# Antibody Fv design against lasso peptide biosynthesis B2 protein

Target, the B2 protein from Actinomycetes or possibly one domain of it: MSEPQVMSVDHAAYSVRERVAARCVVRVARILAKRPPRQLRTVVAMLGRGARPATYDEVSRARSAVVNANWLCAGPKGCLPRSIATVLLCRLRGTVPTWCVGVRALPPFGAHAWVAAEGRDVDEPFPPGYHHILISVGPATKERTMP

Starting Fv, with heavy (HC) and light (LC) chains each numbered sequentially: VH: QVQLQQSDAELVKPGASVKISCKASGYTFNVMLIHWVKQKPEQGLEWIGYIADTLDETKYNEKFKGKATLTADKSSSTAYMQLNSLTSEDSAVYFCKMGPAGYWGQGTTLTVSS VL: DIVMTQSQKFMSTSLGNRVSVTCKASQNVGAAVAWFQQKPGQSPKTLIYSASSRVSGVPDRFTGSGSGTDFTLTINNVQSEDLAEYFCQQYLSSPSTFGGGTKLEIK

Nothing was measured: all structures were predicted, and every statement about binding was inferred from them.

## HC leucine 55 to arginine and alanine 101 to aspartate; LC asparagine 28 to glycine and serine 50 to glutamate

These replacements likely made a poorer binder than the starting Fv. Neither design could be placed reliably on the target, so contacts offered no explanation.

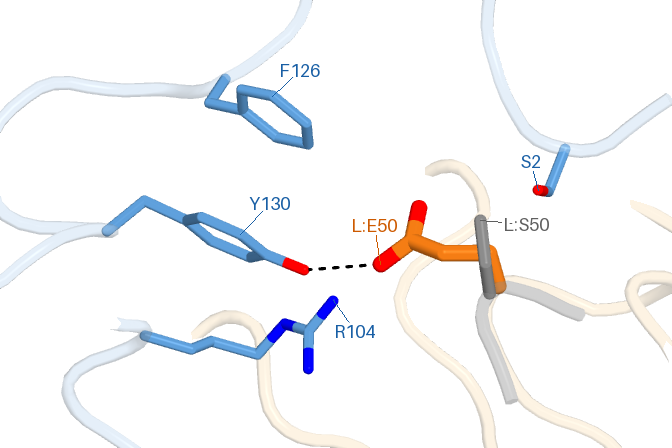
LC serine 50 to glutamate near target Arg104 and Tyr130, with the old binder laid onto the new pose (old side chain gray, new orange, target blue). Throughout, dashed lines are the polar contacts of just the one model drawn; only those that persist from model to model count as bonds in the text.

## HC phenylalanine 29 to valine, histidine 35 to asparagine, tyrosine 50 to glycine and methionine 98 to tyrosine

With these replacements, the Fv was expected to bind less tightly. Its position again remained uncertain, and the starting Fv stayed the running best.

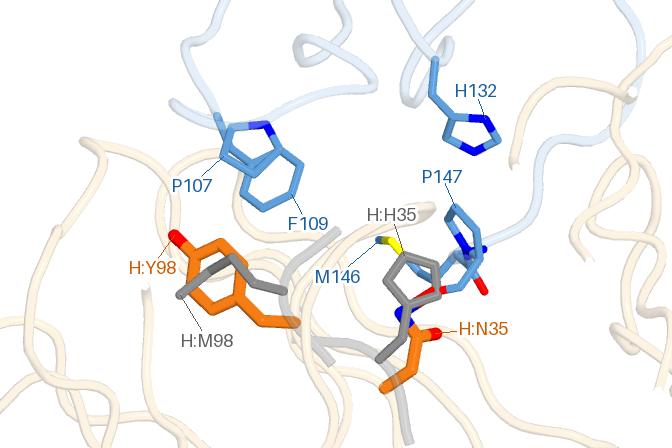
HC methionine 98 to tyrosine and histidine 35 to asparagine, with target Pro107, Phe109 and His132.

## HC leucine 55 to phenylalanine, glutamate 57 to valine and proline 100 to isoleucine; LC alanine 31 to glycine

Predicted affinity rose sharply, and this variant became the running best. A defined interface appeared. HC Phe55 settled against a hydrophobic patch formed by target Val101, Val103, Ala111 and Leu134, while HC Val57 met target Ile135, a nonpolar neighbor plausibly less suited to glutamate.

HC Ile100 lay against target Ala105 and His132 and formed a backbone-to-backbone hydrogen bond with Ala105. Unlike proline, isoleucine has a backbone NH to donate. LC Gly31 only grazed target Pro128 and Gly129. No replacement could be credited alone.

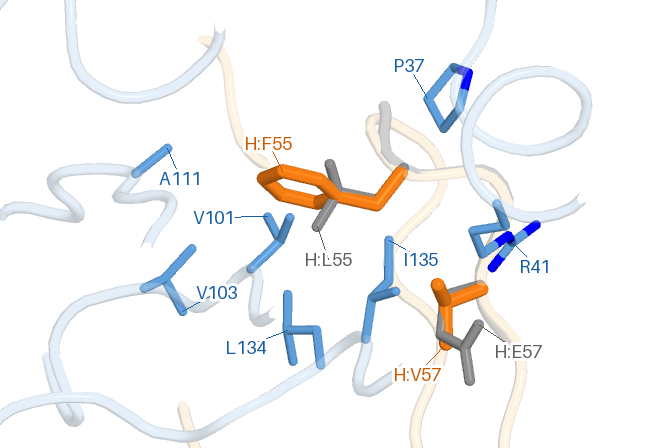
HC leucine 55 to phenylalanine and glutamate 57 to valine, with target Val101, Val103, Ala111, Leu134 and Ile135.

## HC valine 31 to phenylalanine, isoleucine 34 to leucine and isoleucine 100 to proline; LC glycine 31 to alanine

This variant was likely a far poorer binder than the running best. HC Pro100 still touched target Ala105 and His132 but lost the backbone hydrogen bond, a plausible cost. HC Phe31 gave up valine's contact with target Phe109. LC Ala31 rested on target Pro128, and HC position 34 made no lasting contact either way.

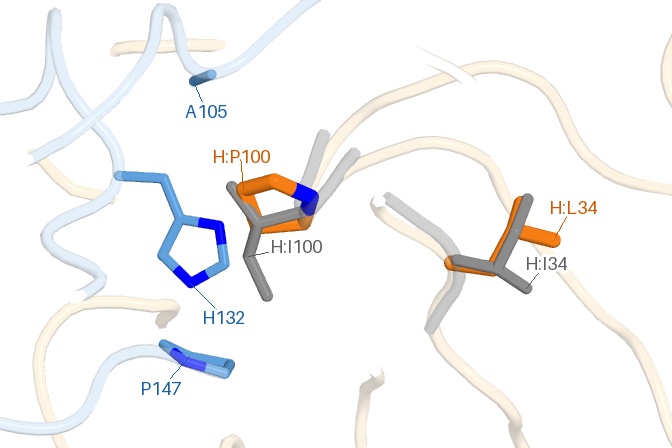
HC isoleucine 100 to proline and isoleucine 34 to leucine, with target Ala105 and His132.

## HC isoleucine 100 to phenylalanine; LC tyrosine 91 to phenylalanine

With this pair, the Fv was expected to bind much less tightly. HC Phe100 lost the backbone bond and only brushed target Ala105. LC Tyr91 had contacted target Ala105, Gly129 and His132 and hydrogen-bonded to the Gly129 backbone. Phenylalanine, lacking the hydroxyl, met target Met146 instead.

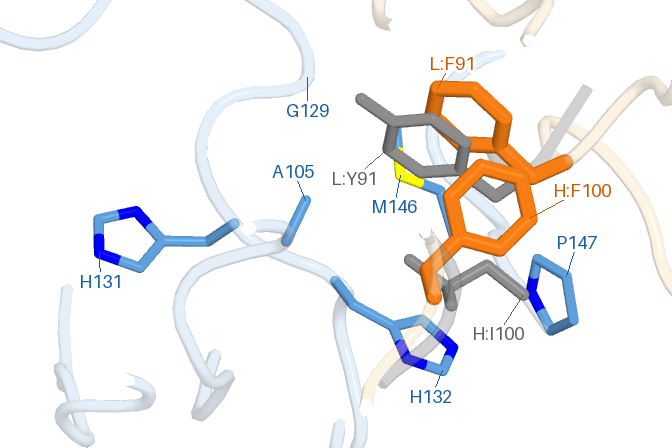
LC tyrosine 91 and HC isoleucine 100, both to phenylalanine, with target Ala105, Gly129, His132 and Met146.

## HC leucine 33 to isoleucine and isoleucine 100 to tryptophan

Predicted affinity fell relative to the running best. HC Ile33 kept target Phe109 and Leu134 and added His132. HC Trp100 retained the backbone bond and gained a hydrogen bond to target His132, but no longer packed against Ala105. LC Tyr91 also lost that packing, and LC Tyr49 and Ser50 lost hydrogen bonds to target Arg104 and Tyr130, respectively. The bulky indole may have disturbed its neighbors.

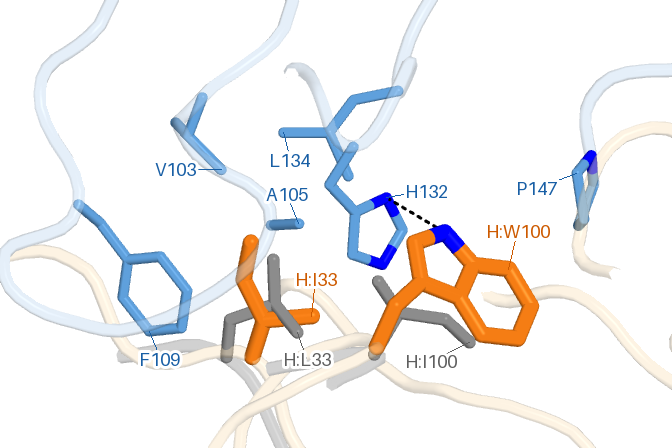
HC leucine 33 to isoleucine and isoleucine 100 to tryptophan, with target Ala105, Phe109, His132 and Leu134.

## LC tyrosine 91 to phenylalanine and leucine 92 to arginine

The result was likely a far poorer binder. LC Arg92 formed a salt bridge with target Glu143, where leucine had only skimmed Arg144. LC Phe91, however, kept only its contact with target Gly129, without the hydrogen bond. Both Phe91 variants fared badly, suggesting that the hydroxyl mattered, although neither isolated it.

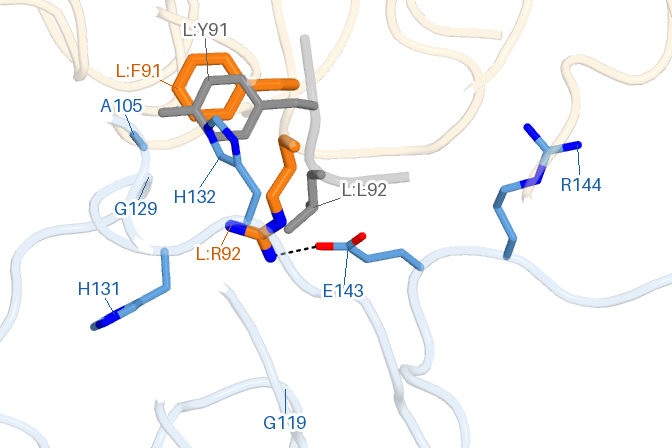
LC tyrosine 91 to phenylalanine and leucine 92 to arginine, with target Gly129, His132 and Glu143.

## HC leucine 33 to valine, threonine 54 to serine, phenylalanine 55 to leucine and valine 57 to tyrosine

With these replacements, the Fv was expected to bind about as tightly, and the running best stood. HC Leu55 largely left the hydrophobic patch, and HC Ser54 lost a faint contact with target Pro37. Meanwhile HC Tyr57 kept target Ile135 and added packing and a hydrogen bond with Arg41. HC Val33 exchanged target Leu134 for Val103. Gains and losses may have cancelled.

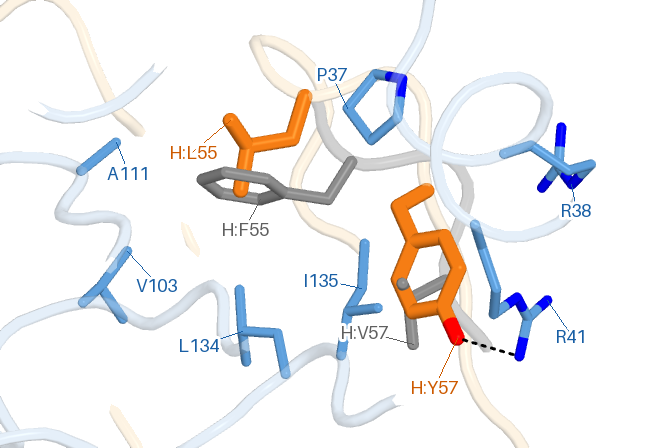
HC phenylalanine 55 to leucine and valine 57 to tyrosine, with target Arg41, Leu134 and Ile135.

## HC leucine 33 to valine; LC alanine 32 to serine

Predicted affinity increased, and both replacements entered the running best. HC Val33 again held target Phe109 and traded Leu134 for Val103, this time with HC Phe55 still covering the patch. The shorter side chain may have fitted well alongside that ring.

LC Ser32 merely grazed target Gly129, much as alanine had, and LC Ser50 lost its hydrogen bond to the target Tyr130 backbone. The contacts did not clearly account for the gain.

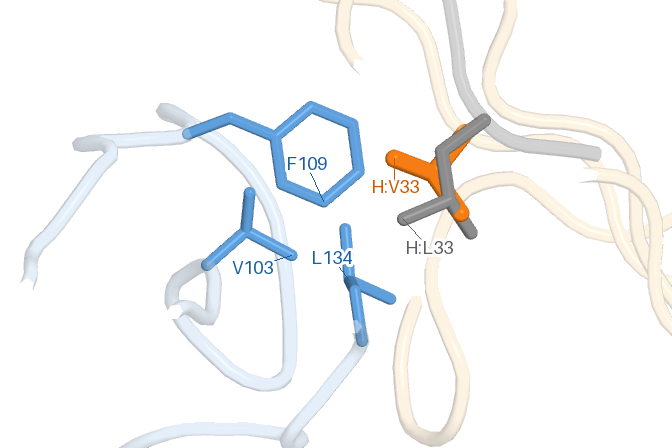
HC leucine 33 to valine, with target Val103, Phe109 and Leu134.

## HC aspartate 56 to glutamine; LC tyrosine 49 to glutamate, valine 55 to tryptophan and tyrosine 91 to valine

This variant was likely a poorer binder than the running best. Neutral HC Gln56 traded a salt bridge with target Arg38 for packing and hydrogen bonds around Arg38 and Arg41. LC Glu49 and Trp55 both kept target Leu106, and the tryptophan added Pro107, but LC Val91 lost all of tyrosine's contacts. The Fv shifted, and HC Ile100 lost its backbone bond.

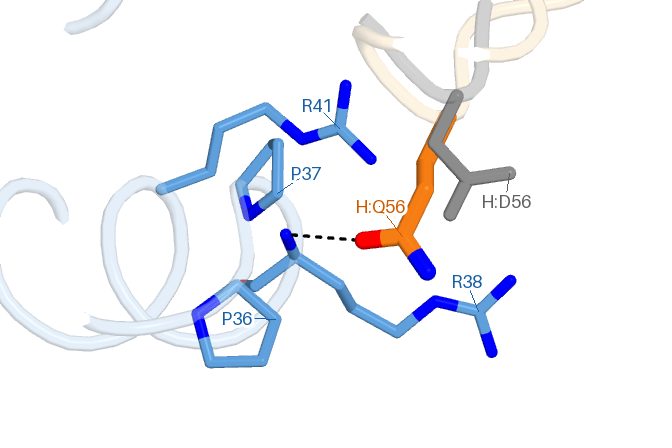
HC aspartate 56 to glutamine, with target Arg38 and Arg41.

## HC tyrosine 50 to serine; LC serine 50 to aspartate

With this pair, the Fv was expected to bind far less tightly, and it could no longer be placed reliably. HC Tyr50 had covered target His132 and Leu134, a span serine could hardly match. LC Ser50 had touched target Gly129 and hydrogen-bonded to the Pro128 backbone, where a carboxylate might face an unfavorable carbonyl oxygen. Either replacement could have been responsible.

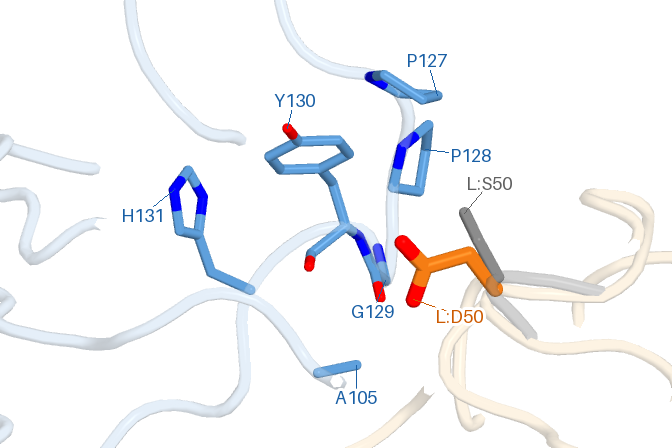
LC serine 50 to aspartate near target Pro128 and Gly129, with the variant laid onto the earlier design's pose.

## HC tyrosine 27 to isoleucine, aspartate 56 to asparagine and isoleucine 100 to serine; LC asparagine 28 to glutamate

Predicted affinity dropped steeply. HC Ser100, like tryptophan earlier, kept the backbone bond and hydrogen-bonded to target His132 but stopped packing against Ala105, suggesting that hydrogen bonds alone were insufficient there. Uncharged HC Asn56 lost the salt bridge to target Arg38. HC position 27 and LC position 28 made marginal contacts at most.

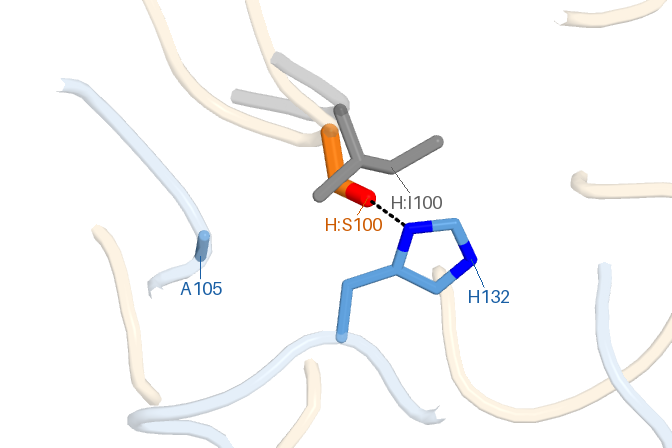
HC isoleucine 100 to serine, with target Ala105 and His132.

## HC tyrosine 103 to glycine; LC asparagine 28 to tyrosine, glycine 31 to threonine and serine 50 to phenylalanine

These replacements likely made a much poorer binder. HC Gly103 removed the ring that had rested on target Pro107. LC Phe50 lay against target Pro128 and Gly129 without serine's hydrogen bond, LC Thr31 lost touch with that loop, and LC Tyr28 only skimmed target Glu143. The Fv shifted, pulling HC Val33 off target Phe109 and HC Met98 off Pro107.

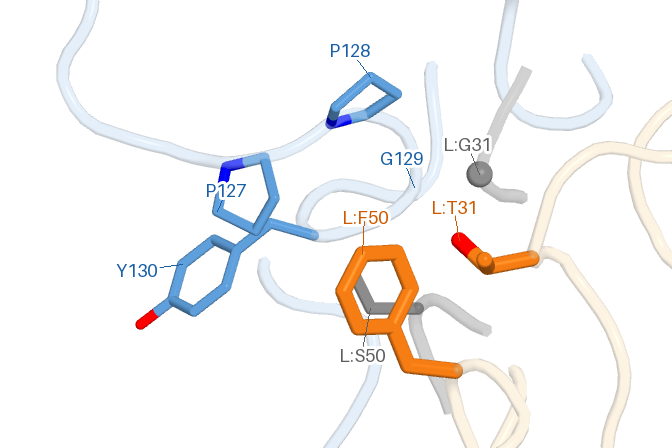
LC serine 50 to phenylalanine and glycine 31 to threonine, with target Pro128 and Gly129.

## HC tyrosine 27 to glutamine and valine 31 to tyrosine; LC glycine 31 to alanine and serine 50 to tryptophan

With these replacements, the Fv was expected to bind less tightly. LC Trp50 preserved the hydrogen bond to target Pro128 and added packing, yet the Fv shifted again, perhaps to accommodate the larger rings. HC Tyr31 met target Ala111 instead of Phe109, while HC Gln27 and LC Ala31 made no lasting contact. HC Val33 and Met98 again lost target Phe109 and Pro107.

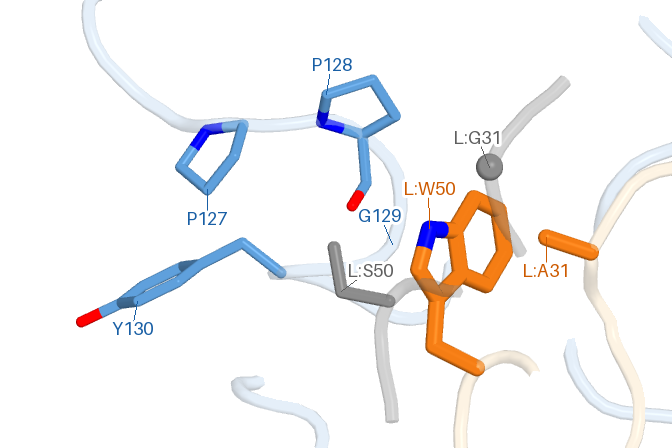
LC serine 50 to tryptophan and glycine 31 to alanine, with target Pro128 and Gly129.

## The best design and what the target wanted

The best design carried HC Val33, Phe55, Val57 and Ile100 with LC Gly31 and Ser32. It had a confidently modelled interface and was predicted to bind far better than the starting Fv.

Final sequence: VH: QVQLQQSDAELVKPGASVKISCKASGYTFNVMVIHWVKQKPEQGLEWIGYIADTFDVTKYNEKFKGKATLTADKSSSTAYMQLNSLTSEDSAVYFCKMGIAGYWGQGTTLTVSS VL: DIVMTQSQKFMSTSLGNRVSVTCKASQNVGGSVAWFQQKPGQSPKTLIYSASSRVSGVPDRFTGSGSGTDFTLTINNVQSEDLAEYFCQQYLSSPSTFGGGTKLEIK

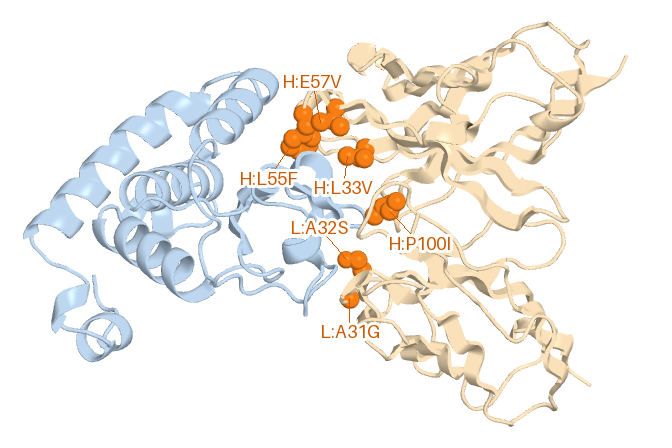
The final complex, with the target pale blue, the binder pale orange and side chains differing from the start as orange spheres.

The predictions favored hydrophobic coverage of the target's strands: HC Phe55 over Val101, Val103, Ala111 and Leu134, HC Tyr50 over His132 and Leu134, and HC Val57 at Ile135. HC Leu55 with Tyr57 was tolerated in one combination. On the target's Ala105 to Phe109 loop, they favored isoleucine at HC 100, which combined nonpolar packing with a backbone bond to Ala105, as did HC Ala101. HC Val31, Val33, Met98 and Tyr103 and LC Tyr49 and Val55 covered the rest of that loop.

The favored polar anchors were HC Asp56 against target Arg38, and LC Ser50 and Tyr91 against the backbone of target Pro128 and Gly129, with tiny LC Gly31 alongside.

Since replacements always came in groups, the cautions remained inferences. The predictions disfavored proline, serine or aromatics at HC 100, aromatics at HC 31, shrinking HC Tyr50, neutralizing HC Asp56, losing the LC Tyr91 hydroxyl, and acidic or bulky residues at LC 50.